# A nanobody against an Mth938-like domain

How does a binder cover a surface where aromatic rings sit beside charged side chains? Burying the rings is favorable, but taking water from their neighbors costs energy unless new polar partners replace it. That was the problem posed by this site on an Mth938-like domain-containing protein.

The target sequence: MIDSYRFGRIVIDGEEYTSDVIVYQDRVDGGWWRREGHTLRKEDLKDVLEGSPRLLIIGTGAYGRMKVPDETRRFIESRGIELQILKTGEACEAYNRLPDKEGAVAALHLTC

The starting nanobody: EVQLVESGGGLVQPGGSLTLSCAASGSTISTYAMAWYRQAPGKKRELVAGIGAGGITDYMDSVKGRFTISRDNAKNSVYLQMNSLRAEDTAVYYCAAIDESRPYLTSSDIYWGQGTLVTVSS

Structure prediction before any mutation:
Amino acid sequence: MIDSYRFGRIVIDGEEYTSDVIVYQDRVDGGWWRREGHTLRKEDLKDVLEGSPRLLIIGTGAYGRMKVPDETRRFIESRGIELQILKTGEACEAYNRLPDKEGAVAALHLTC
Amino acid sequence: EVQLVESGGGLVQPGGSLTLSCAASGSTISTYAMAWYRQAPGKKRELVAGIGAGGITDYMDSVKGRFTISRDNAKNSVYLQMNSLRAEDTAVYYCAAIDESRPYLTSSDIYWGQGTLVTVSS
Repeated sequence: MIDSYRFGRIVIDGEEYTSDVIVYQDRVDGGWWRREGHTLRKEDLKDVLEGSPRLLIIGTGAYGRMKVPDETRRFIESRGIELQILKTGEACEAYNRLPDKEGAVAALHLTC
Repeated sequence: EVQLVESGGGLVQPGGSLTLSCAASGSTISTYAMAWYRQAPGKKRELVAGIGAGGITDYMDSVKGRFTISRDNAKNSVYLQMNSLRAEDTAVYYCAAIDESRPYLTSSDIYWGQGTLVTVSS
């Protein structure tokens, strides 16, 4: 359950994170790092894609600054994964509103 | 609702410095995330720097180490210190605000200033 999201700050199940996160059904990875800070590459999603999620929600930052290139999008979709790309506030809402979080993962950029 | 007025733009030589100011009125900015955008002629408006209500900052890669965003809630103002200016920094600079008082930073309502022109030219 994502409790709140602010620029550079997210609270999930009562724990605060100030670095980018990947939210799984049963855990949070609080140290999500990307080689290019505002461009998402398939290599940045290795652990996520190994889990073969049914749904991946990408939060692109408060202002949507993180880019998801067509190459990355097509790679994810070629694995049969449903993909939603939203500004992070909307991504948080979409994740929380899921009736069932099984197989759903949220990768969230917290700043720009 | 907040109104934003930018100032401090002007003509500066390459390698020079400018400080942009954004004065807010109508609401205190203490619960707002603030940002600077810029738009060069013929280009899309692009995010330059952001600062959260709690003071966390982020920058586009091309300005890291040269630009500093800051806020002074007592003066209801946000600043952009621009150092080591380059010709490619020439643009109209806009202040922007999003209210963080809601549980999520999800408002589509971004409040914009009118812009201030920065020209970097020898």

All the structures and binding effects here, however reasonable they seem, were computed rather than measured. Numbering runs sequentially along each chain, not by an antibody scheme. Every change was made in the binder, and each trial was compared with the baseline, the best design up to that point.

## CDR2 and the target's C-terminus

We begin with G50I/I56Y/D58I in CDR2, which lowered predicted affinity. The binder's Asp58 had hydrogen-bonded to target His38, Thr111 and the Cys112 backbone, while its Ile56 rested on target Gly8. An isoleucine side chain cannot make those bonds, a plausible cost, although the variant could not be placed reliably.

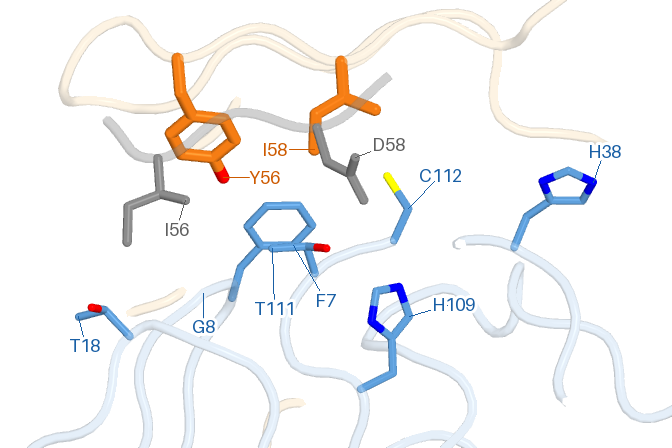
D58I and I56Y near target Gly8, His38 and Thr111, with old side chains gray, new ones orange and target residues blue. Only one of the repeated predictions is pictured each time, with dashes for its possible hydrogen bonds; a bond that most other predictions lack is treated as absent in the text.

## CDR3 and the target's N-terminal strand

G50T/Y104K/L105N gave a poorer predicted binder. In CDR3, Tyr104 had lain against target Ile2, Ser4, Cys92 and Glu93, and Leu105 against target Tyr5, Phe7 and Ala62. Losing the ring may have mattered, but there was no dependable new structure to check.

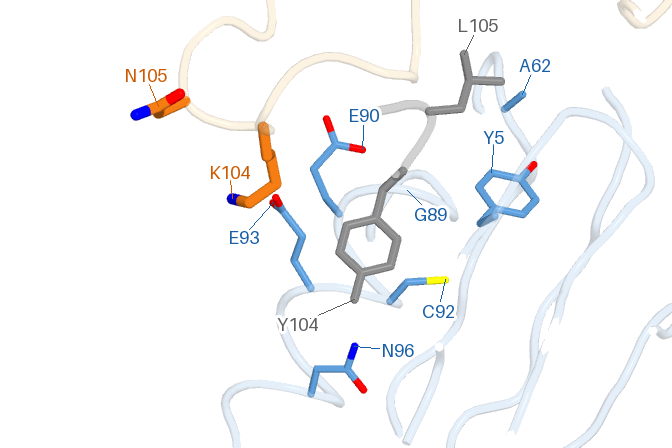
Y104K and L105N laid onto the earlier pose, near target Tyr5, Cys92 and Glu93.

With E100D/P103F/T106V, all in CDR3, predicted affinity rose, and this became the baseline. The shorter Asp100 kept glutamate's contacts with target Arg6 and the Phe7 backbone. Phe103 preserved a backbone hydrogen bond to target Tyr5 and added packing on Asp3. That extra surface perhaps offset two losses: Val106 only grazed the target helix at Gly89 and Glu90, and binder Tyr104 stopped packing against target Ile2.

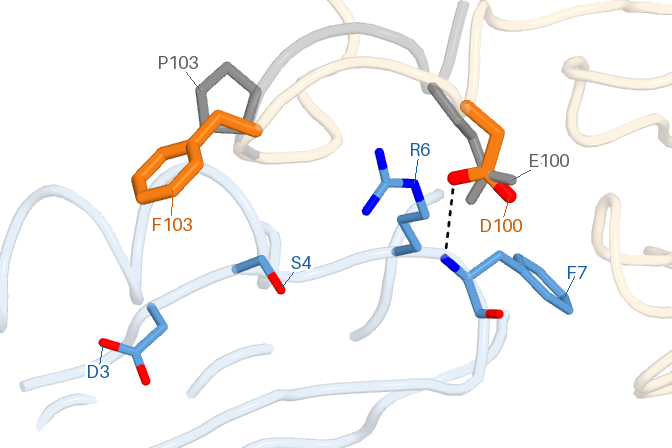
P103F and E100D beside target Asp3, Arg6 and Phe7.

A35W/Y59D/D100F was far less likely to bind, by the model, and its position was uncertain. Phenylalanine removed the binder's negative charge beside target Arg6. Tryptophan may also have been too large where CDR1's Ala35 had met target Tyr63.

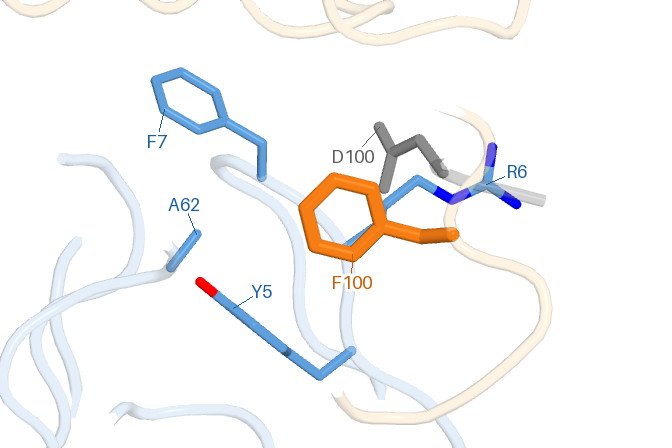
D100F near target Tyr5, Arg6 and Phe7.

## Around the target's Phe7 and Tyr63

Predicted affinity fell sharply with G50M/D58H/S107Y. The binder's Gly50 had brushed target Phe7 and Cys112, so methionine might have crowded them. The trial also replaced the Asp58 carboxylate and Ser107, a hydrogen-bond partner of target Lys87. No trustworthy complex emerged.

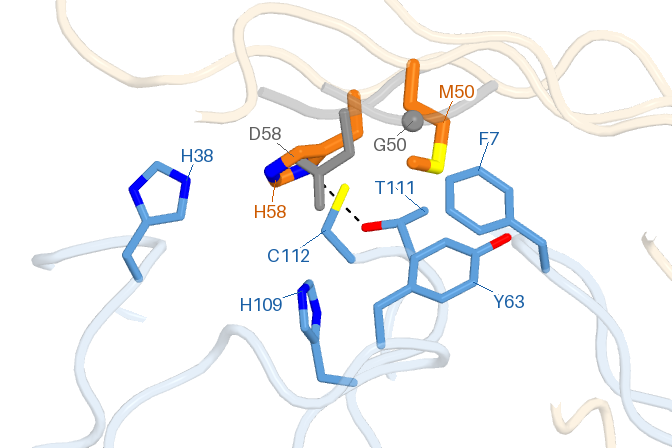
D58H and G50M near target Phe7, His38 and Cys112.

G52L/I98K/L105T made a much poorer predicted binder, with no settled placement. CDR3's Ile98 had leaned on target Tyr63, and lysine there may have required burying a charge. Leucine also added bulk where CDR2's Gly52 had skimmed target Phe7.

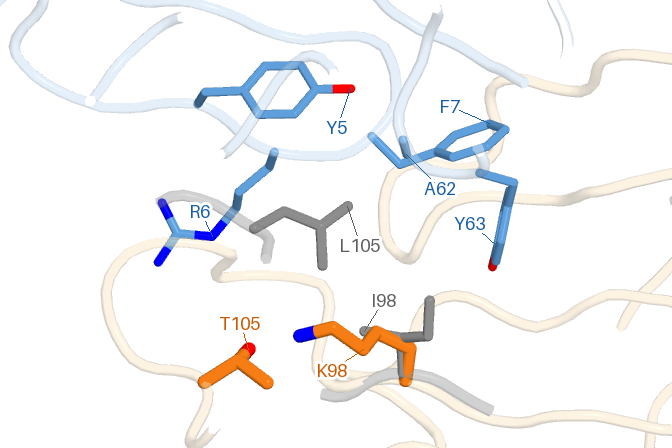
L105T and I98K laid onto the earlier pose, near target Tyr5, Phe7 and Tyr63.

Next came G52R/F103L/Y104Q, and predicted affinity fell steeply. Both rings at the CDR3 tip were gone, including Tyr104, which had hydrogen-bonded to target Asn96 and the Ile2 backbone. Glutamine probably offered too little reach and flat surface, though the new geometry was unresolved.

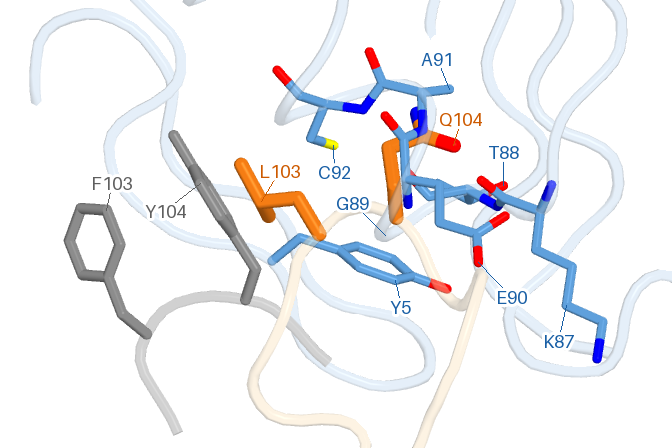
Y104Q and F103L overlaid on the earlier pose, beside target Tyr5, Gly89 and Cys92.

Back in CDR2, G50M/I56S/D58Q was much less likely to bind, by the model. Serine offered target Gly8 less surface than isoleucine had, and glutamine put a longer, neutral group opposite target His38 and Thr111. Without a credible structure, either remained only a possible cause.

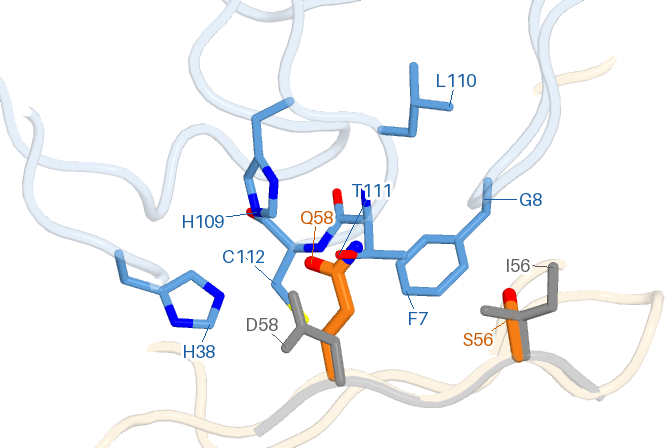
D58Q and I56S overlaid on the earlier pose, near target Gly8, His38 and Thr111.

## Between the target's strand and helix

Y104F/L105D/S107D produced a far better predicted binder and became the baseline. Lacking the hydroxyl, Phe104 gave up tyrosine's hydrogen bonds, but it added target Tyr5 and Gly89 to its packing on Cys92 and Glu93. The binder's Phe103 now lay against target Tyr5 and Phe7, and its Ile56 reached target Thr18.

Neither new aspartate held a lasting contact, and binder Ala33, Ala35 and Ile98 lost packing on target Phe7 or Tyr63. One reading is that the loop rearranged, letting the phenylalanines take over the surface Leu105 had covered. No single change could be credited.

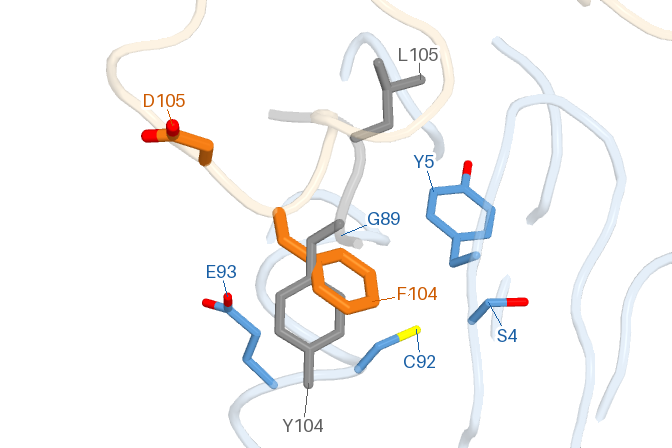
Y104F and L105D near target Tyr5, Gly89 and Cys92, with the old binder laid onto the new pose.

D100E/F103P/F104Y left predicted affinity about level, so the baseline stayed. These changes restored starting residues. Glu100 still met target Arg6, Pro103 traded ring packing for a backbone bond to target Tyr5, and Tyr104 regained its bonds to target Ile2 and Asn96. Apparently this hydrogen-bonded arrangement served about as well. It also suggested that the retained Val106, Asp105 and Asp107 contributed in ways their contacts did not reveal.

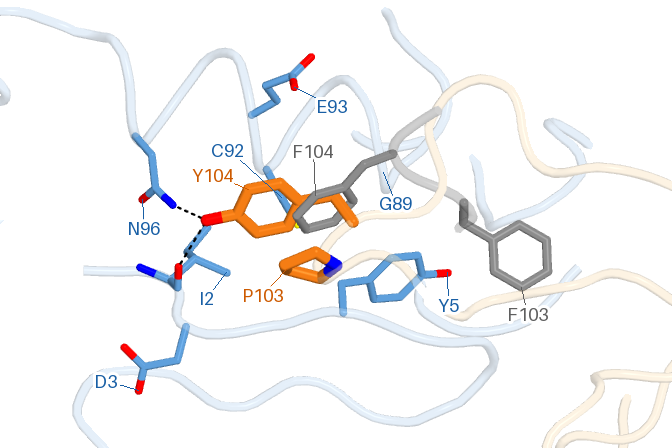
F104Y and F103P beside target Ile2, Tyr5 and Asn96.

With A33F/D58Q/F104M, binding became far less likely, by the model, and no clear arrangement was found. The binder gained bulk near target Phe7 and Tyr63, lost its carboxylate at target His38, and exchanged a rigid ring on target Tyr5 for a flexible chain. Any of these could have hurt.

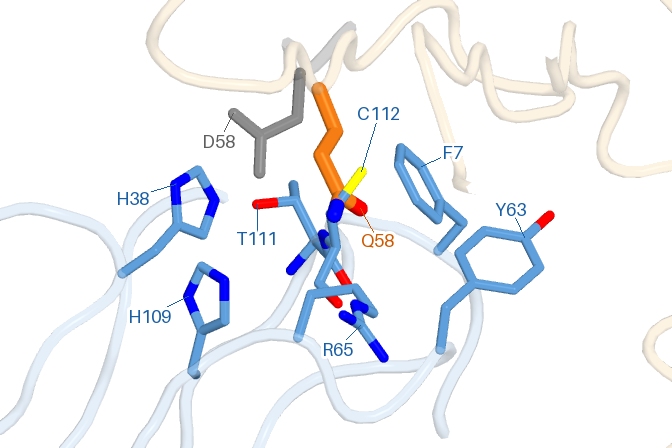
D58Q laid onto the earlier pose, near target His38, Thr111 and Cys112.

A33S/F103L/F104W was a poorer predicted binder. Ser33 gained a hydrogen bond to target Tyr63, while Leu103 lost phenylalanine's packing on that residue. Trp104 spread onto target Ile2 and Ser4 and bonded to the Tyr5 backbone, but left Gly89. These mixed exchanges did not clearly explain the decline.

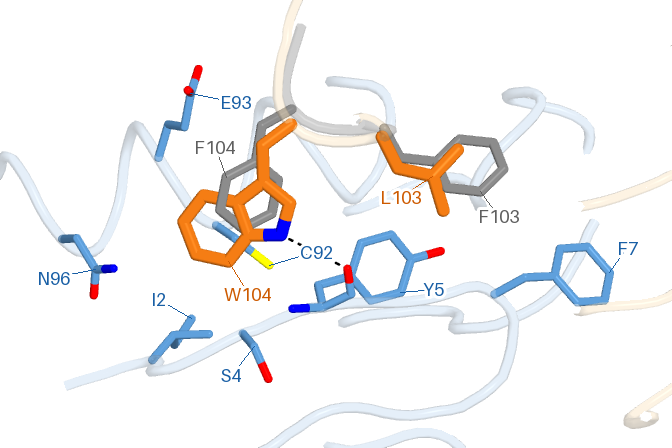
F104W and F103L against target Ile2, Tyr5 and Phe7.

## The rim of the interface

G54L/Y59L/D109I raised predicted affinity and was carried forward. In CDR2, Leu54 just reached target Arg9 and Glu16, and Leu59 grazed target His38 as tyrosine had. CDR3's Ile109 had no persistent partner. Elsewhere, binder Ile98 regained target Tyr63, while binder Leu47, Phe103 and Phe104 each shed some packing. The contacts left the gain unexplained, though an effect on loop shape was possible.

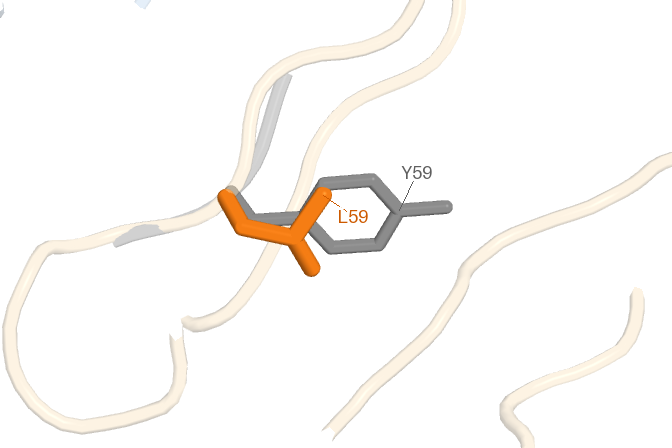
Y59L, with no target residue close enough to be drawn.

A33N/S101N/I110E lowered predicted affinity greatly. Asn33 pressed on target Phe7, Asn101 lost serine's slight touch on target Arg6, and position 110 still made no stable contact. Binder Leu47 recovered target Arg65, but binder Ile98 left target Tyr63. Partly burying a polar amide beside Phe7 may have been costly, though the contacts hardly accounted for so large a fall.

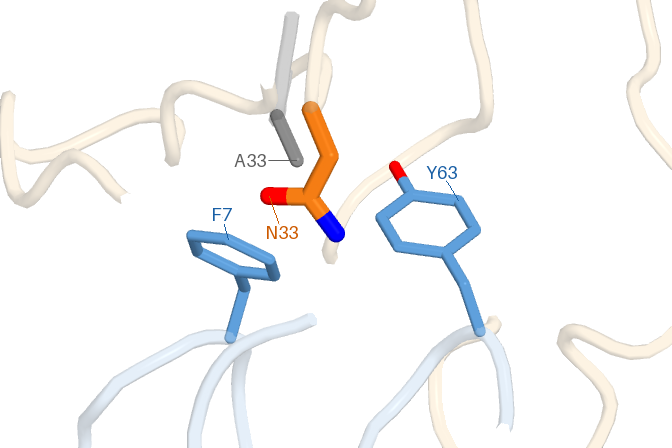
A33N beside target Phe7 and Tyr63.

## Opposite the target's His38 and Arg6

D58T/L59D/D100Q yielded a much poorer predicted binder that could not be positioned with confidence. In the baseline, Asp100 formed a salt bridge with target Arg6, which neutral glutamine cannot reproduce. The new acid at binder position 59 did not rescue a design lacking those at 58 and 100.

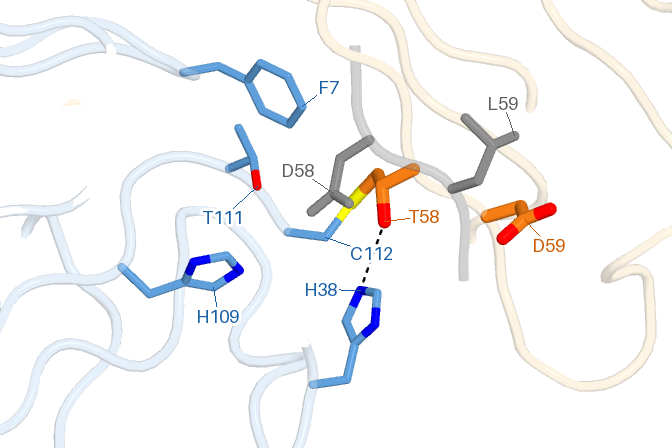
D58T and L59D near target His38, Thr111 and Cys112.

After I51L/D58N/F103V, predicted affinity dropped a long way, and the binding geometry was unclear. Asparagine has nearly aspartate's shape, so charge or hydrogen-bond acceptors may have mattered opposite target His38 and Thr111. However, valine also removed a ring that had rested on target Tyr5.

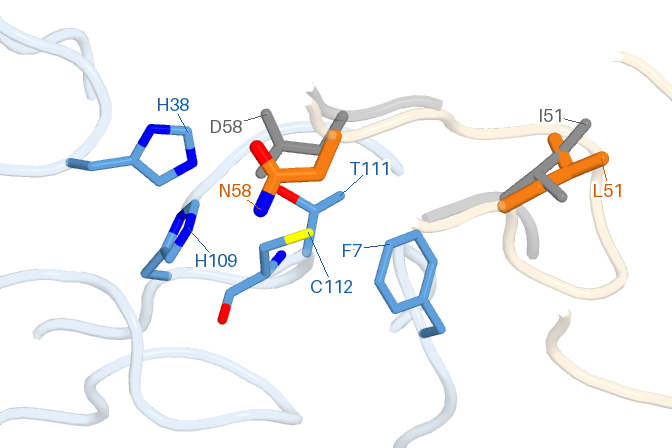
D58N and I51L laid onto the earlier pose, near target Phe7, His38 and Thr111.

The model rated T31D/D58L/D100E far less likely to bind and offered no firm structure. Glu100 had been tolerated before, and CDR1's Thr31 had bonded to target Arg6 through its backbone, which aspartate retains. Suspicion therefore fell mainly on Leu58, whose side chain cannot hydrogen-bond.

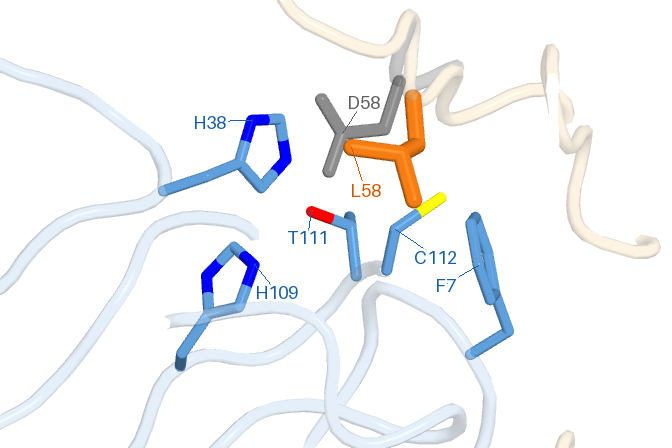
D58L overlaid on the earlier pose, beside target His38, Thr111 and Cys112.

D58N/D100V/F104R brought a large fall in predicted affinity, with the complex left in doubt. It removed the acids facing target His38 and Arg6 and put a positive charge where a ring had met target Tyr5, plausibly a poor match so near that arginine.

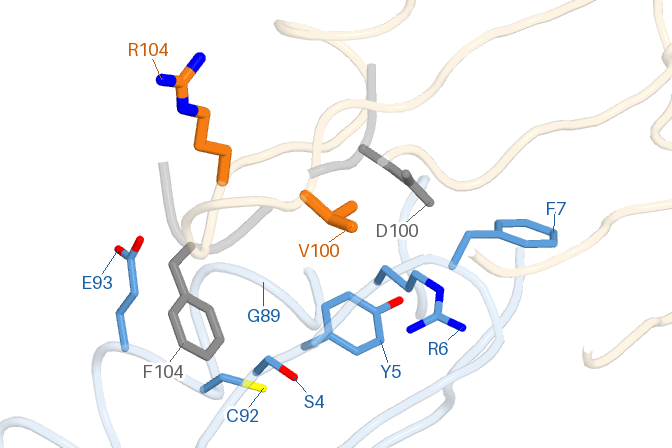
F104R and D100V near target Tyr5, Arg6 and Glu93.

## The interface as a whole

The best design combined E100D/P103F/T106V, Y104F/L105D/S107D and G54L/Y59L/D109I. It was a far better predicted binder than the start, with a confidently modelled interface.

Its sequence: EVQLVESGGGLVQPGGSLTLSCAASGSTISTYAMAWYRQAPGKKRELVAGIGALGITDLMDSVKGRFTISRDNAKNSVYLQMNSLRAEDTAVYYCAAIDDSRFFDVDSIIYWGQGTLVTVSS

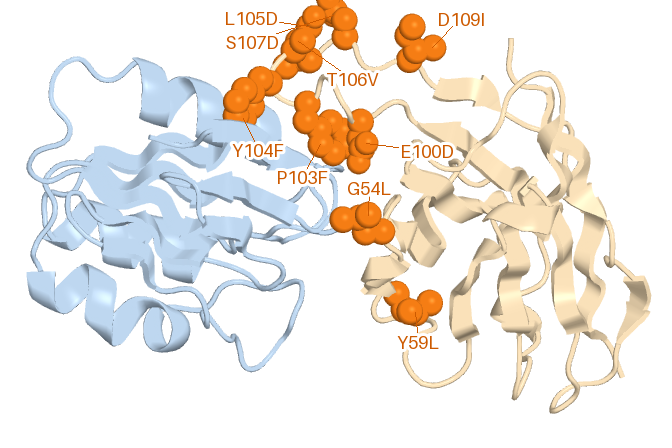
The whole final complex, with the target pale blue, the binder pale orange and side chains that differ from the start as orange spheres.

So what did this target want? The predictions favored acids at two binder positions: Asp58, hydrogen-bonded to target His38, Thr111 and the Cys112 backbone, and aspartate or glutamate at 100, beside target Arg6. Against target Tyr5 they favored phenylalanines at binder positions 103 and 104, although proline and tyrosine did about as well alongside Glu100.

Nonpolar binder side chains filled in around these: Leu47 and Ile98 on target Tyr63, Ile56 on target Gly8 and Thr18, Met60 on target His38, Arg65 and Cys112, and Val106 on target Glu90. The binder's Asp61 and Thr31 backbone added hydrogen bonds to target His38 and Arg6, respectively.

Because changes always came in groups, the cautions are inferences. The predictions disfavored designs that replaced the binder's Asp58, removed the acid at 100, put a nonaromatic residue at 104, or enlarged Gly50 or Gly52 beside target Phe7.